# Editing an antibody Fv against a DUF6456 protein

The starting design is an antibody Fv that sits across several helices and a loop of its target, mostly through its heavy chain. The target is a DUF6456 domain-containing protein from Hyphomicrobiales, possibly just one domain of it.

Target sequence: MASRGVLDPAQVAAADRFRALFEAMGGKGAGAIDYGRERVDGGKAREPITERQMNAGRELARCRDLLGARLYGLVCAVCGEGYALHEVAGKEKRARLVAADMLRMGLDDLAAMWRLATRR

Starting design: VH: EVQLVQSGAEVKKPGSSVKVSCKASGYIFIYHQISWVRQAPGQGLEWMGEINALVRLIYYAQKFQGRVTITADESTSTAYMELSSLRSEDTAVYYCARKMRSSPESFDYWGQGTLVTVSS VL: NFMLTQPHSVSESPGKTVTISCTRSSGSIGSTTVQWYQQRPGSAPTTVIYRYDQRLSGVPDRFSGSIDSSSNSASLTISGLKTEDEADYYCQSYDSDVKEDVFGGGTKLTVL

Predicted structure:
């Protein structure tokens, strides 16, 4: 099928945590806070950016620093935006297999940073 | 706003090489494959090759295999196409074009084109 | 390896409807998607239709795409022709066997 590998429990936990951070930022990556949409949309006055949003932004920046732009971009696309792997890796099968391996490597690094990997 | 801005026109002698650049802006560079497509005067579009910067894979049309080299610099969001052993029939406008993320078989943005003239 | 064949030229009067065909030489037209590009004289191509029948954002709804399995072809249909529609039109599809994009030969549309 499309996916080569099943994510292990630590990788799944890392992906879930990343998605939560990404969603807390309104679907934006590190440093991409949309002050205009939160403050100037019509209707009732919008709340200012919360401490939770600021903390999520800082943590996403840490993820970007750890992973580098390429792996961070892949994790954002798949885990944050919800794109299928083939939608970002393209139509060719080798590209999809390489992207799957890259995704697992990035999630392993996040799991290690967040200490989600099993301590043995 | 998505833009693909190419380097300026070139005049080359037979047997030499040309390297055309394509600077991308307005989107995350590695999320989209970039193809190179040429058009000889009065003729149709001809696909030359494509780079998948996310996974660092490169594909070449069999016609150009061995003469074309496609590269990218992720730090400057710039793709390059180099064509060697130039002949007069290589006189053409060379385009870079971006693949859609949700439909990677399809182009959505094109560079302005770079005229390469090969004259004796 | 397959080829995409288009008529060399088509013409029609303003306000009328024109259809440009794109016939695939081998393998099914439905096996990989077909795209359509417009190129006005002196300009880069622009995308009109992707995935057989989807308009790119900003493309007028008088442009439509379709496929026909029995003739193994895709078609671009332009209704309510305007003089600014005068351009070259190319179909394109992906050949997964050789991992290459394939363009049709192009069709010059003249609006009389």
């Amino acid at each position: 099928m499309a996916s080569r590998g099943v994510l292990d429990p630590a990788q799944v936990a890392a992906a879930d945590r990343f998605r939560a951070l990404f969603e807390a930022m309104g679907g934006k990556g590190a440093g991409a806070i949309d002050y205009g949409r939160e403050r100037v949309d019509g209707g009732k006055a919008r709340e200012p950016i919360t401490e939770r949003q600021m903390n999520a932004g800082r943590e996403l920046a840490r993820c970007r620093d750890l992973l580098g732009a390429r792996l961070y971009g892949l994790v954002c696309a798949v885990c944050g935006e919800g794109y299928a792997l083939h939608e970002v890796a393209g139509k060719e099968k080798r590209a999809r297999l390489v992207a799957a391996d890259m995704l697992r490597m990035g999630l392993d690094d996040l799991a290690a940073m967040w200490r989600l990997a099993t301590r043995r | 706003e998505v833009q693909l801005v190419q380097s300026g026109a070139e005049v080359k002698k037979p047997g030499s090489s040309v390297k055309v650049s394509c600077k991308a802006s307005g989107y995350i560079f590695i999320y989209h494959q970039i193809s190179w497509v040429r058009q000889a005067p009065g003729q149709g579009l001809e696909w030359m090759g494509e780079i998948n910067a996310l996974v660092r894979l490169i594909y070449y049309a069999q016609k150009f295999q061995g003469r074309v080299t496609i590269t990218a610099d992720e730090s400057t969001s710039t793709a390059y196409m180099e064509l060697s052993s130039l002949r007069s029939e290589d006189t053409a406008v060379y385009y870079c074009a971006r693949k859609m993320r949700s439909s990677p078989e399809s182009f959505d943005y094109w560079g302005q084109g770079t005229l390469v003239t090969v004259s004796s | 390896n397959f080829m995409l064949t288009q008529p060399h030229s088509v013409s029609e009067s303003p306000g009328k409807t024109v259809t440009i065909s794109c016939t695939r030489s081998s393998g099914s037209i439905g096996s990989t998607t077909v795209q359509w590009y417009q190129q006005r004289p002196g300009s880069a191509p622009t995308t009109v239709i992707y995935r057989y029948d989807q308009r790119l954002s900003g493309v007028p709804d008088r442009f439509s795409g379709s496929i026909d399995s029995s003739s193994n072809s895709a078609s671009l249909t332009i209704s309510g022709l305007k003089t600014e529609d005068e351009a070259d039109y190319y179909c394109q599809s992906y050949d997964s066997d050789v991992k290459e994009d394939v363009f049709g030969g192009g069709t010059k549309l003249t609006v009389l």

Binder residues are marked HC (heavy chain) or LC (light chain), and all others belong to the target. Numbering runs sequentially along each chain.

In CDR-H2, HC L54 and HC V55 rest on a hydrophobic patch formed by target L74, V88, A95, V98 and A99. CDR-H1 lies along target R70, G73 and A77. In the target loop, K91 forms a salt bridge with HC E50 and is flanked by CDR-H3 and CDR-L3.

Nothing here has been assayed: all structures and effects on binding are a model's predictions. Each design is compared with the parent sequence, the best one up to that point.

## LC K99->E

What does reversing a charge in CDR-L3 do? LC K99->E is predicted to diminish binding, so it is dropped.

The lysine lies near the like charge of target R94, but it also rests against E92. Glutamate hardly reaches either, and HC Y59 loses its hydrogen bond to E92. An acid beside E92 may cost more than relieving the repulsion from R94 gains.

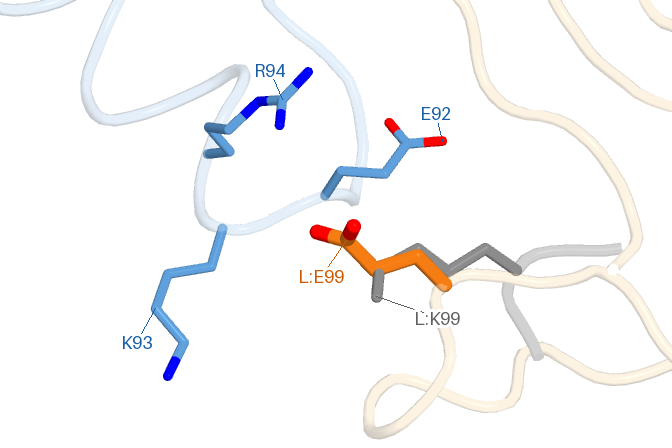
LC K99->E beside target E92, K93 and R94, with the old side chain gray, the new one orange and target residues blue. Each close-up shows one of several predicted models, with close polar atoms joined by dashes; the discussion ignores those that don't recur across predictions.

## HC P104->Y

How does tyrosine fare in place of the CDR-H3 proline? With HC P104->Y, predicted affinity is far lower, and proline stays.

Proline sits against target G90 while its backbone hydrogen-bonds to K91. The variant cannot be placed reliably, so its contacts are unknown. Proline's compact, rigid ring plausibly shapes a turn that bulky tyrosine cannot reproduce.

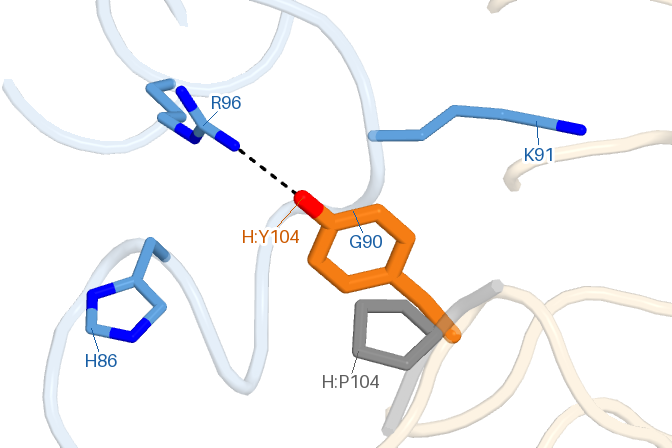
HC P104->Y with target H86, G90, K91 and R96.

## HC I30->L / HC R56->G / LC Y94->W

What happens when CDR-H1, CDR-H2 and CDR-L3 change together? HC I30->L / HC R56->G / LC Y94->W is predicted to boost binding, and this design becomes the parent sequence.

Glycine removes a positive charge from beside target R70, which probably eases repulsion. The leucine keeps contact with R70, and the tryptophan with K91. Nearby, HC Y31 now reaches target Y83 and V88, and HC V55 reaches M102. The gain cannot be assigned to any one edit.

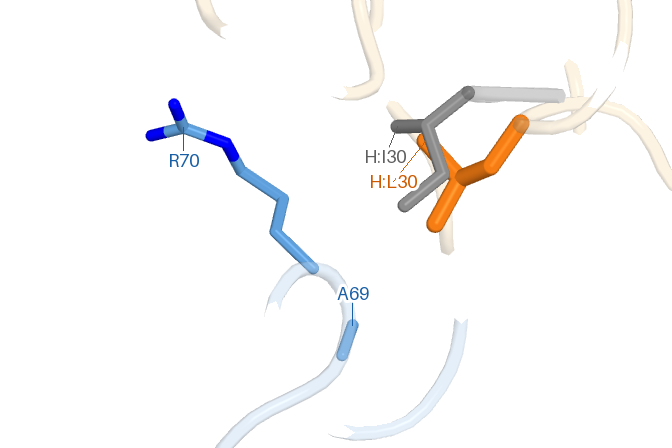
HC I30->L with target A69 and R70.

## HC E50->Y

What follows from trading a CDR-H2 acid for an aromatic ring? HC E50->Y is predicted to diminish binding sharply and is set aside.

Glutamate forms a salt bridge with target K91, which neutral tyrosine cannot do. No dependable arrangement emerges for this design, but lost charge pairing and added bulk are both plausible causes.

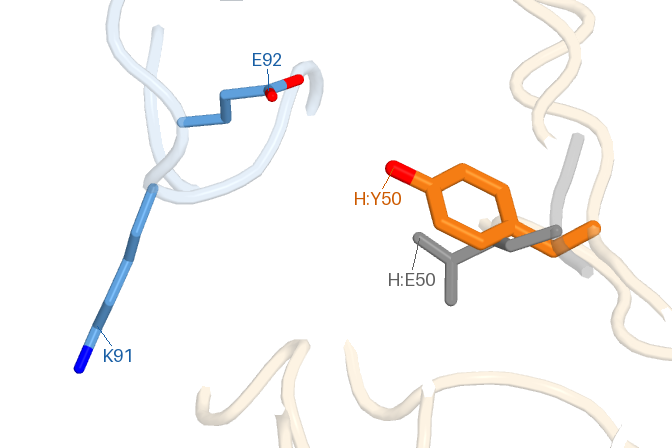
HC E50->Y with target K91 and E92.

## HC A53->G

Does a single methyl group matter in CDR-H2? Predicted affinity is lower with HC A53->G, so alanine remains.

Both residues hydrogen-bond to target R70 through their backbone. The losses lie elsewhere: HC Y31 gives up its bond to the G73 backbone and its contact with V88, and HC V55 leaves V98. Glycine's flexibility may loosen the loop and its neighbors.

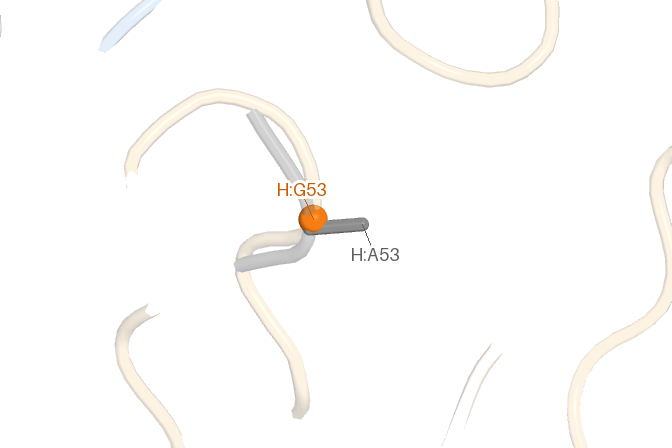
HC A53->G, with no target residue near enough to draw.

## HC V55->N / HC K99->A

How do a polar residue in CDR-H2 and a small one in CDR-H3 combine? For HC V55->N / HC K99->A, predicted affinity is much lower, and neither edit is kept.

Valine nestles among target A95, V98, A99 and M102, while the lysine sits near the like charge of K91. The variant's placement is too uncertain to read. Asparagine on a nonpolar patch seems the likelier problem, although this design does not separate the edits.

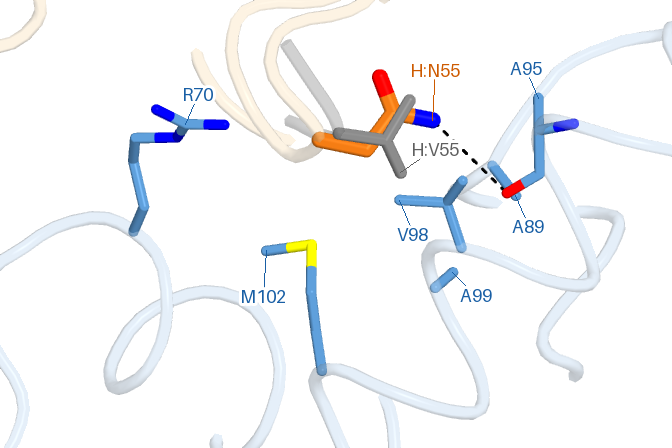
HC V55->N with target R70, A89, A95, V98, A99 and M102.

## HC L54->I / HC I58->V

What comes of two conservative edits in CDR-H2? Predicted affinity is higher with HC L54->I / HC I58->V, and both enter the parent sequence.

Like the leucine before it, HC I54 touches target L74 and V88 and bonds to R70 through its backbone. HC position 58 has no lasting target contact either way. LC W94 gains contact with E92, while HC Y31 loses G73 and V88. These mixed shifts do not clearly explain the gain.

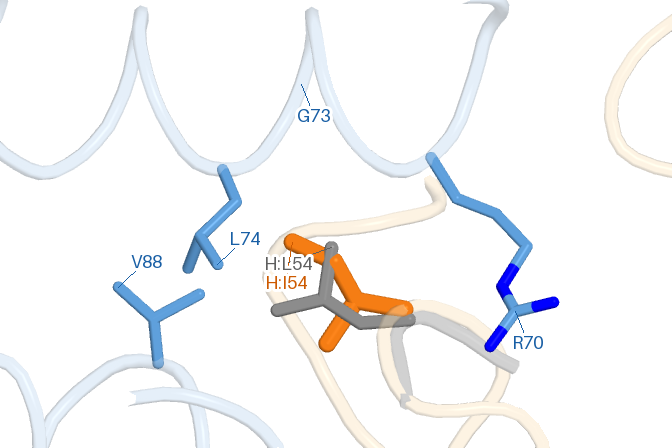
HC L54->I with target R70, G73, L74 and V88.

## HC E50->D

Does the length of the CDR-H2 acid matter? HC E50->D is predicted to diminish binding, and glutamate is retained.

Aspartate has the same charge but loses the salt bridge to target K91, probably because it is one methylene shorter. Hydrogen bonds from HC Y31 and HC Q33 to the backbones of A77 and V88, respectively, also disappear. Taken with the tyrosine result, this suggests the position needs both charge and reach.

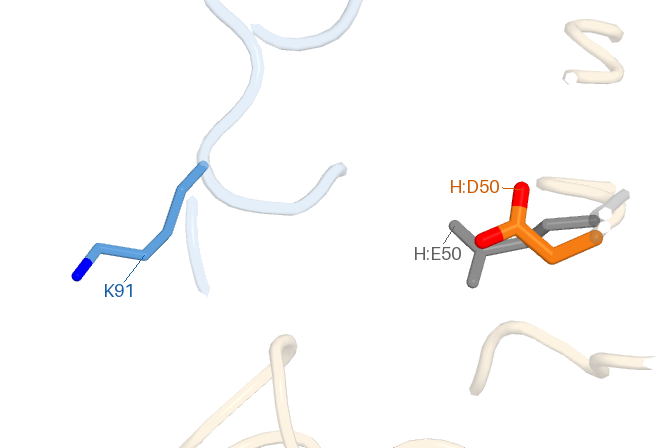
HC E50->D with target K91.

## HC K99->D

What does a charge reversal at the start of CDR-H3 do? HC K99->D leaves predicted affinity essentially unchanged and is not carried forward.

The edit removes a positive charge near target K91, which now forms a salt bridge with LC D101. The new aspartate makes no consistent target contact itself. The charges look better matched, so the contacts do not explain the lack of gain.

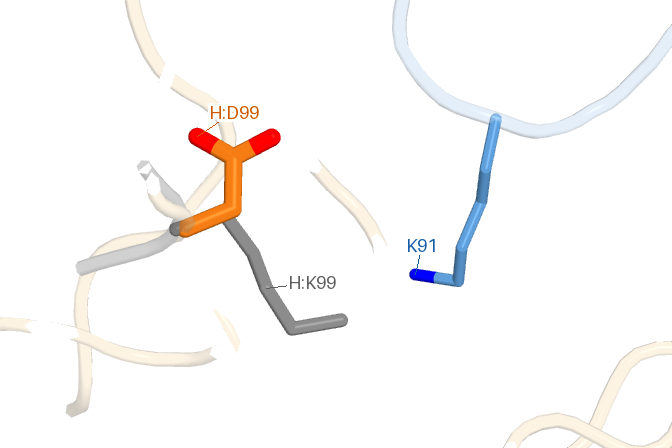
HC K99->D with target K91.

## HC Y31->W / HC L57->D

How does a larger ring in CDR-H1 fare alongside an acid in CDR-H2? Predicted affinity is about level for HC Y31->W / HC L57->D, so the parent sequence stands.

Tyrosine touches target A77 and Y83. Tryptophan adds A30, C76 and E81, and hydrogen-bonds to the backbone of G73 instead of A77. Meanwhile, aspartate gives up leucine's hold on R94 and only grazes A95, and HC Y59 loses its hydrogen bond to E92 as LC W94 gains one. Gains and losses may be cancelling.

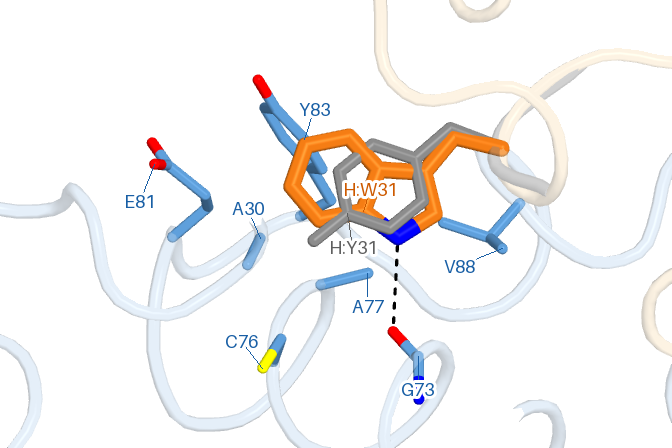
HC Y31->W with target A30, G73, C76, A77, E81, Y83 and V88.

## LC G30->R

Does an arginine in CDR-L1 make a difference? LC G30->R has no clear effect on predicted binding and is left out.

Neither glycine nor arginine engages the target persistently. The position appears to lie outside the interface, which would explain why so large a chemical change does so little.

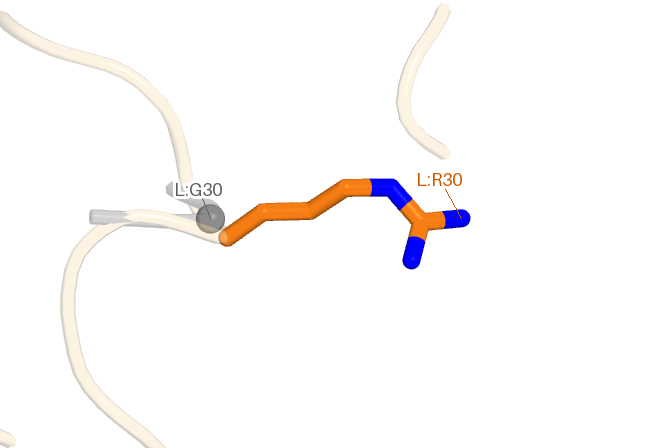
LC G30->R, with no target residue near enough to draw.

## HC E105->R

What if the CDR-H3 glutamate becomes basic? HC E105->R is predicted to diminish binding greatly and is discarded.

Glutamate lies against target K91. The model finds no trustworthy fit for the variant, but a long, positive side chain here would be expected to repel and crowd that lysine.

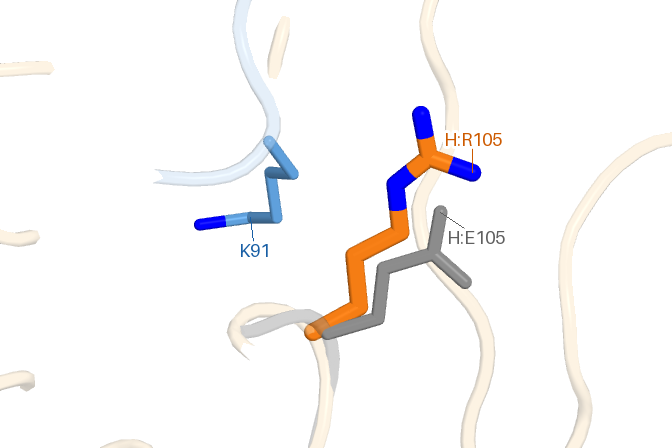
HC E105->R laid onto the parent sequence's pose, with target K91.

## HC Y59->E / HC R101->L / LC D101->E

What results from editing CDR-H2, CDR-H3 and CDR-L3 at once? Predicted affinity is lower for HC Y59->E / HC R101->L / LC D101->E, and none of the edits is adopted.

At HC position 59, a ring that touches and hydrogen-bonds to target E92 gives way to a like charge. HC L101 keeps contact with Y83 and trades E87 for V88. LC E101 gains a salt bridge to K91, but HC P104 and HC E105 no longer press against that lysine. The losses around E92 and K91 may outweigh the new bridge, though no edit is isolated.

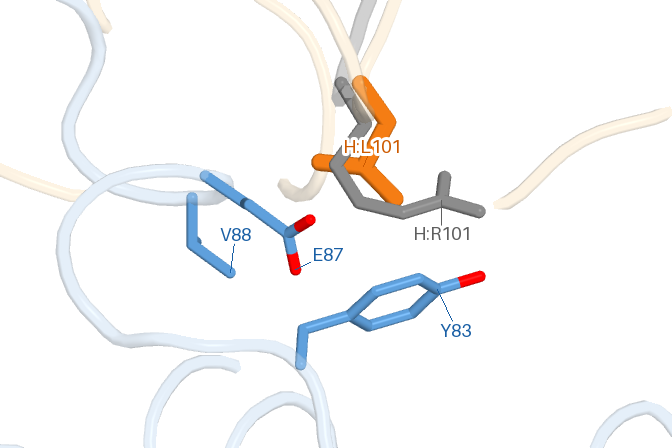
HC R101->L with target Y83, E87 and V88.

## HC E105->D

How does a shorter acid behave in CDR-H3? HC E105->D is predicted to diminish binding, so glutamate stays.

Aspartate still touches target K91, but LC W94 loses contact with E92. Charge alone seems insufficient here, and glutamate's length may help seat the target loop between the two chains. The predicted penalty is milder than with arginine, consistent with a preference for an acid.

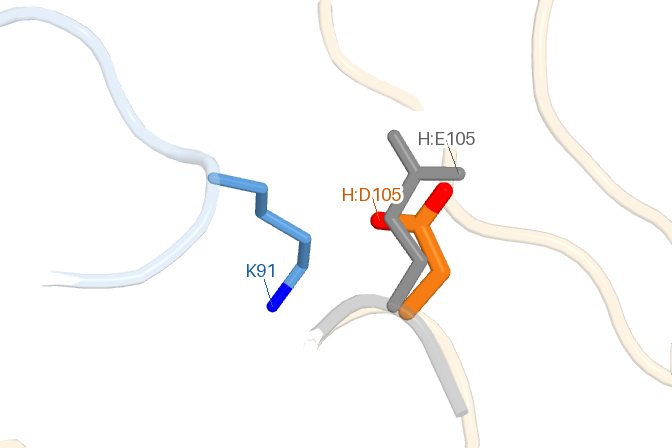
HC E105->D with target K91.

## HC Y31->W

What does the CDR-H1 tryptophan do on its own? HC Y31->W is predicted to boost binding and joins the parent sequence.

The indole again keeps target A77 and Y83, extends to A30, C76 and E81, and moves the hydrogen bond from the backbone of A77 to that of G73. Its broader face probably covers this surface more fully while still offering a hydrogen-bond donor. Because the same edit gives no gain when paired with HC L57->D, that aspartate appears to offset the benefit.

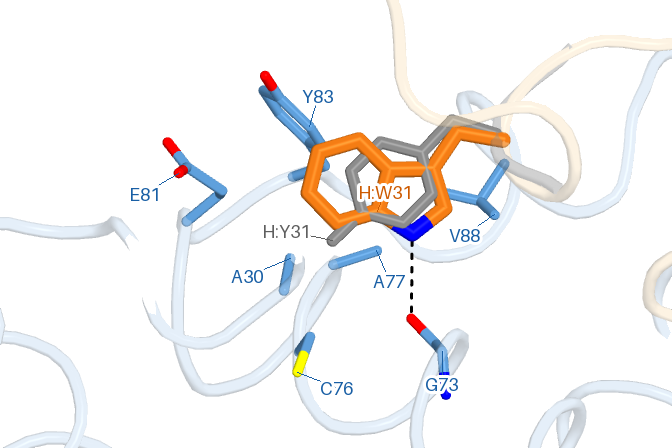
HC Y31->W among target A30, G73, C76, A77, E81, Y83 and V88.

## HC L30->I / HC Y59->H

What happens when isoleucine returns to CDR-H1 and histidine enters CDR-H2? With HC L30->I / HC Y59->H, predicted affinity is far lower, and both edits are dropped.

Isoleucine keeps target R70 but loses A69, while framework residue HC E74 gains contact with R70. Histidine preserves the hydrogen bond to E92 but not tyrosine's close packing, and LC W94 also loses E92. Looser packing may contribute, but these modest changes do not fully account for so large a fall, and neither edit can be singled out.

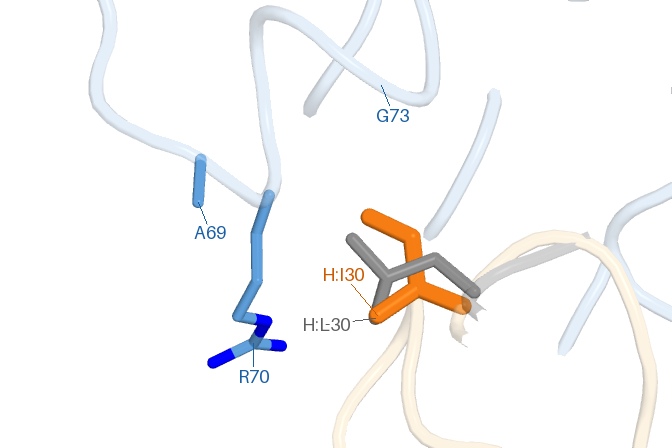
HC L30->I with target A69, R70 and G73.

## The resulting design

The best design carries HC I30->L / HC Y31->W / HC L54->I / HC R56->G / HC I58->V / LC Y94->W. Its predicted affinity is far higher than that of the starting design, and its interface is modelled with confidence.

Final sequence: VH: EVQLVQSGAEVKKPGSSVKVSCKASGYIFLWHQISWVRQAPGQGLEWMGEINAIVGLVYYAQKFQGRVTITADESTSTAYMELSSLRSEDTAVYYCARKMRSSPESFDYWGQGTLVTVSS VL: NFMLTQPHSVSESPGKTVTISCTRSSGSIGSTTVQWYQQRPGSAPTTVIYRYDQRLSGVPDRFSGSIDSSSNSASLTISGLKTEDEADYYCQSWDSDVKEDVFGGGTKLTVL

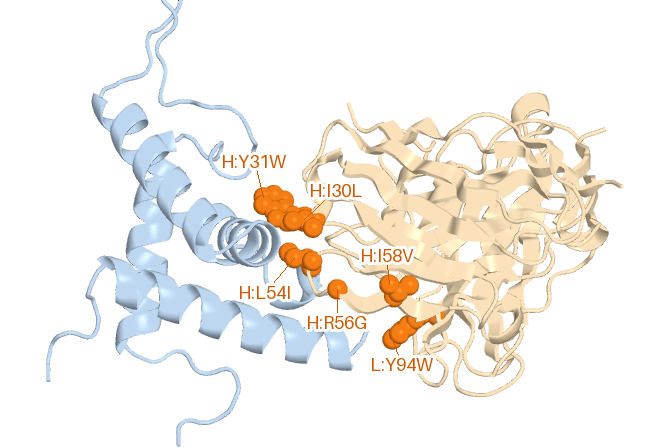
The whole final complex, with the target pale blue, the binder pale orange and side chains that differ from the start as orange spheres.

## What this target wants from a binder

On the target helices, the predictions favor broad nonpolar contact. The clearest single gain is tryptophan at HC 31, which covers the surface around target A77 and Y83. The best design also places aliphatic side chains at HC 30 against A69 and R70, at HC 54 against L74 and V88, at HC 55 against A95, V98, A99 and M102, and at HC 57 against R94 and A95. Target R70 is met by the CDR-H2 backbone, with alanine preferred to glycine at HC 53.

Around target K91 and E92, the predictions favor glutamates at HC 50 and HC 105 and proline at HC 104. Tyrosine at HC 59 and tryptophan at LC 94 complete this site. The evidence for these two aromatics comes only from combined edits, as it does for HC 30, 54, 55, 56 and 58.

The predictions argue against shortening or replacing those glutamates, adding acids beside target E92, and putting polar residues on the hydrophobic patch. Extra salt bridges to K91 bring no predicted gain in the designs that form them, so the favored approach is to preserve the existing charge pairing and extend close packing around it.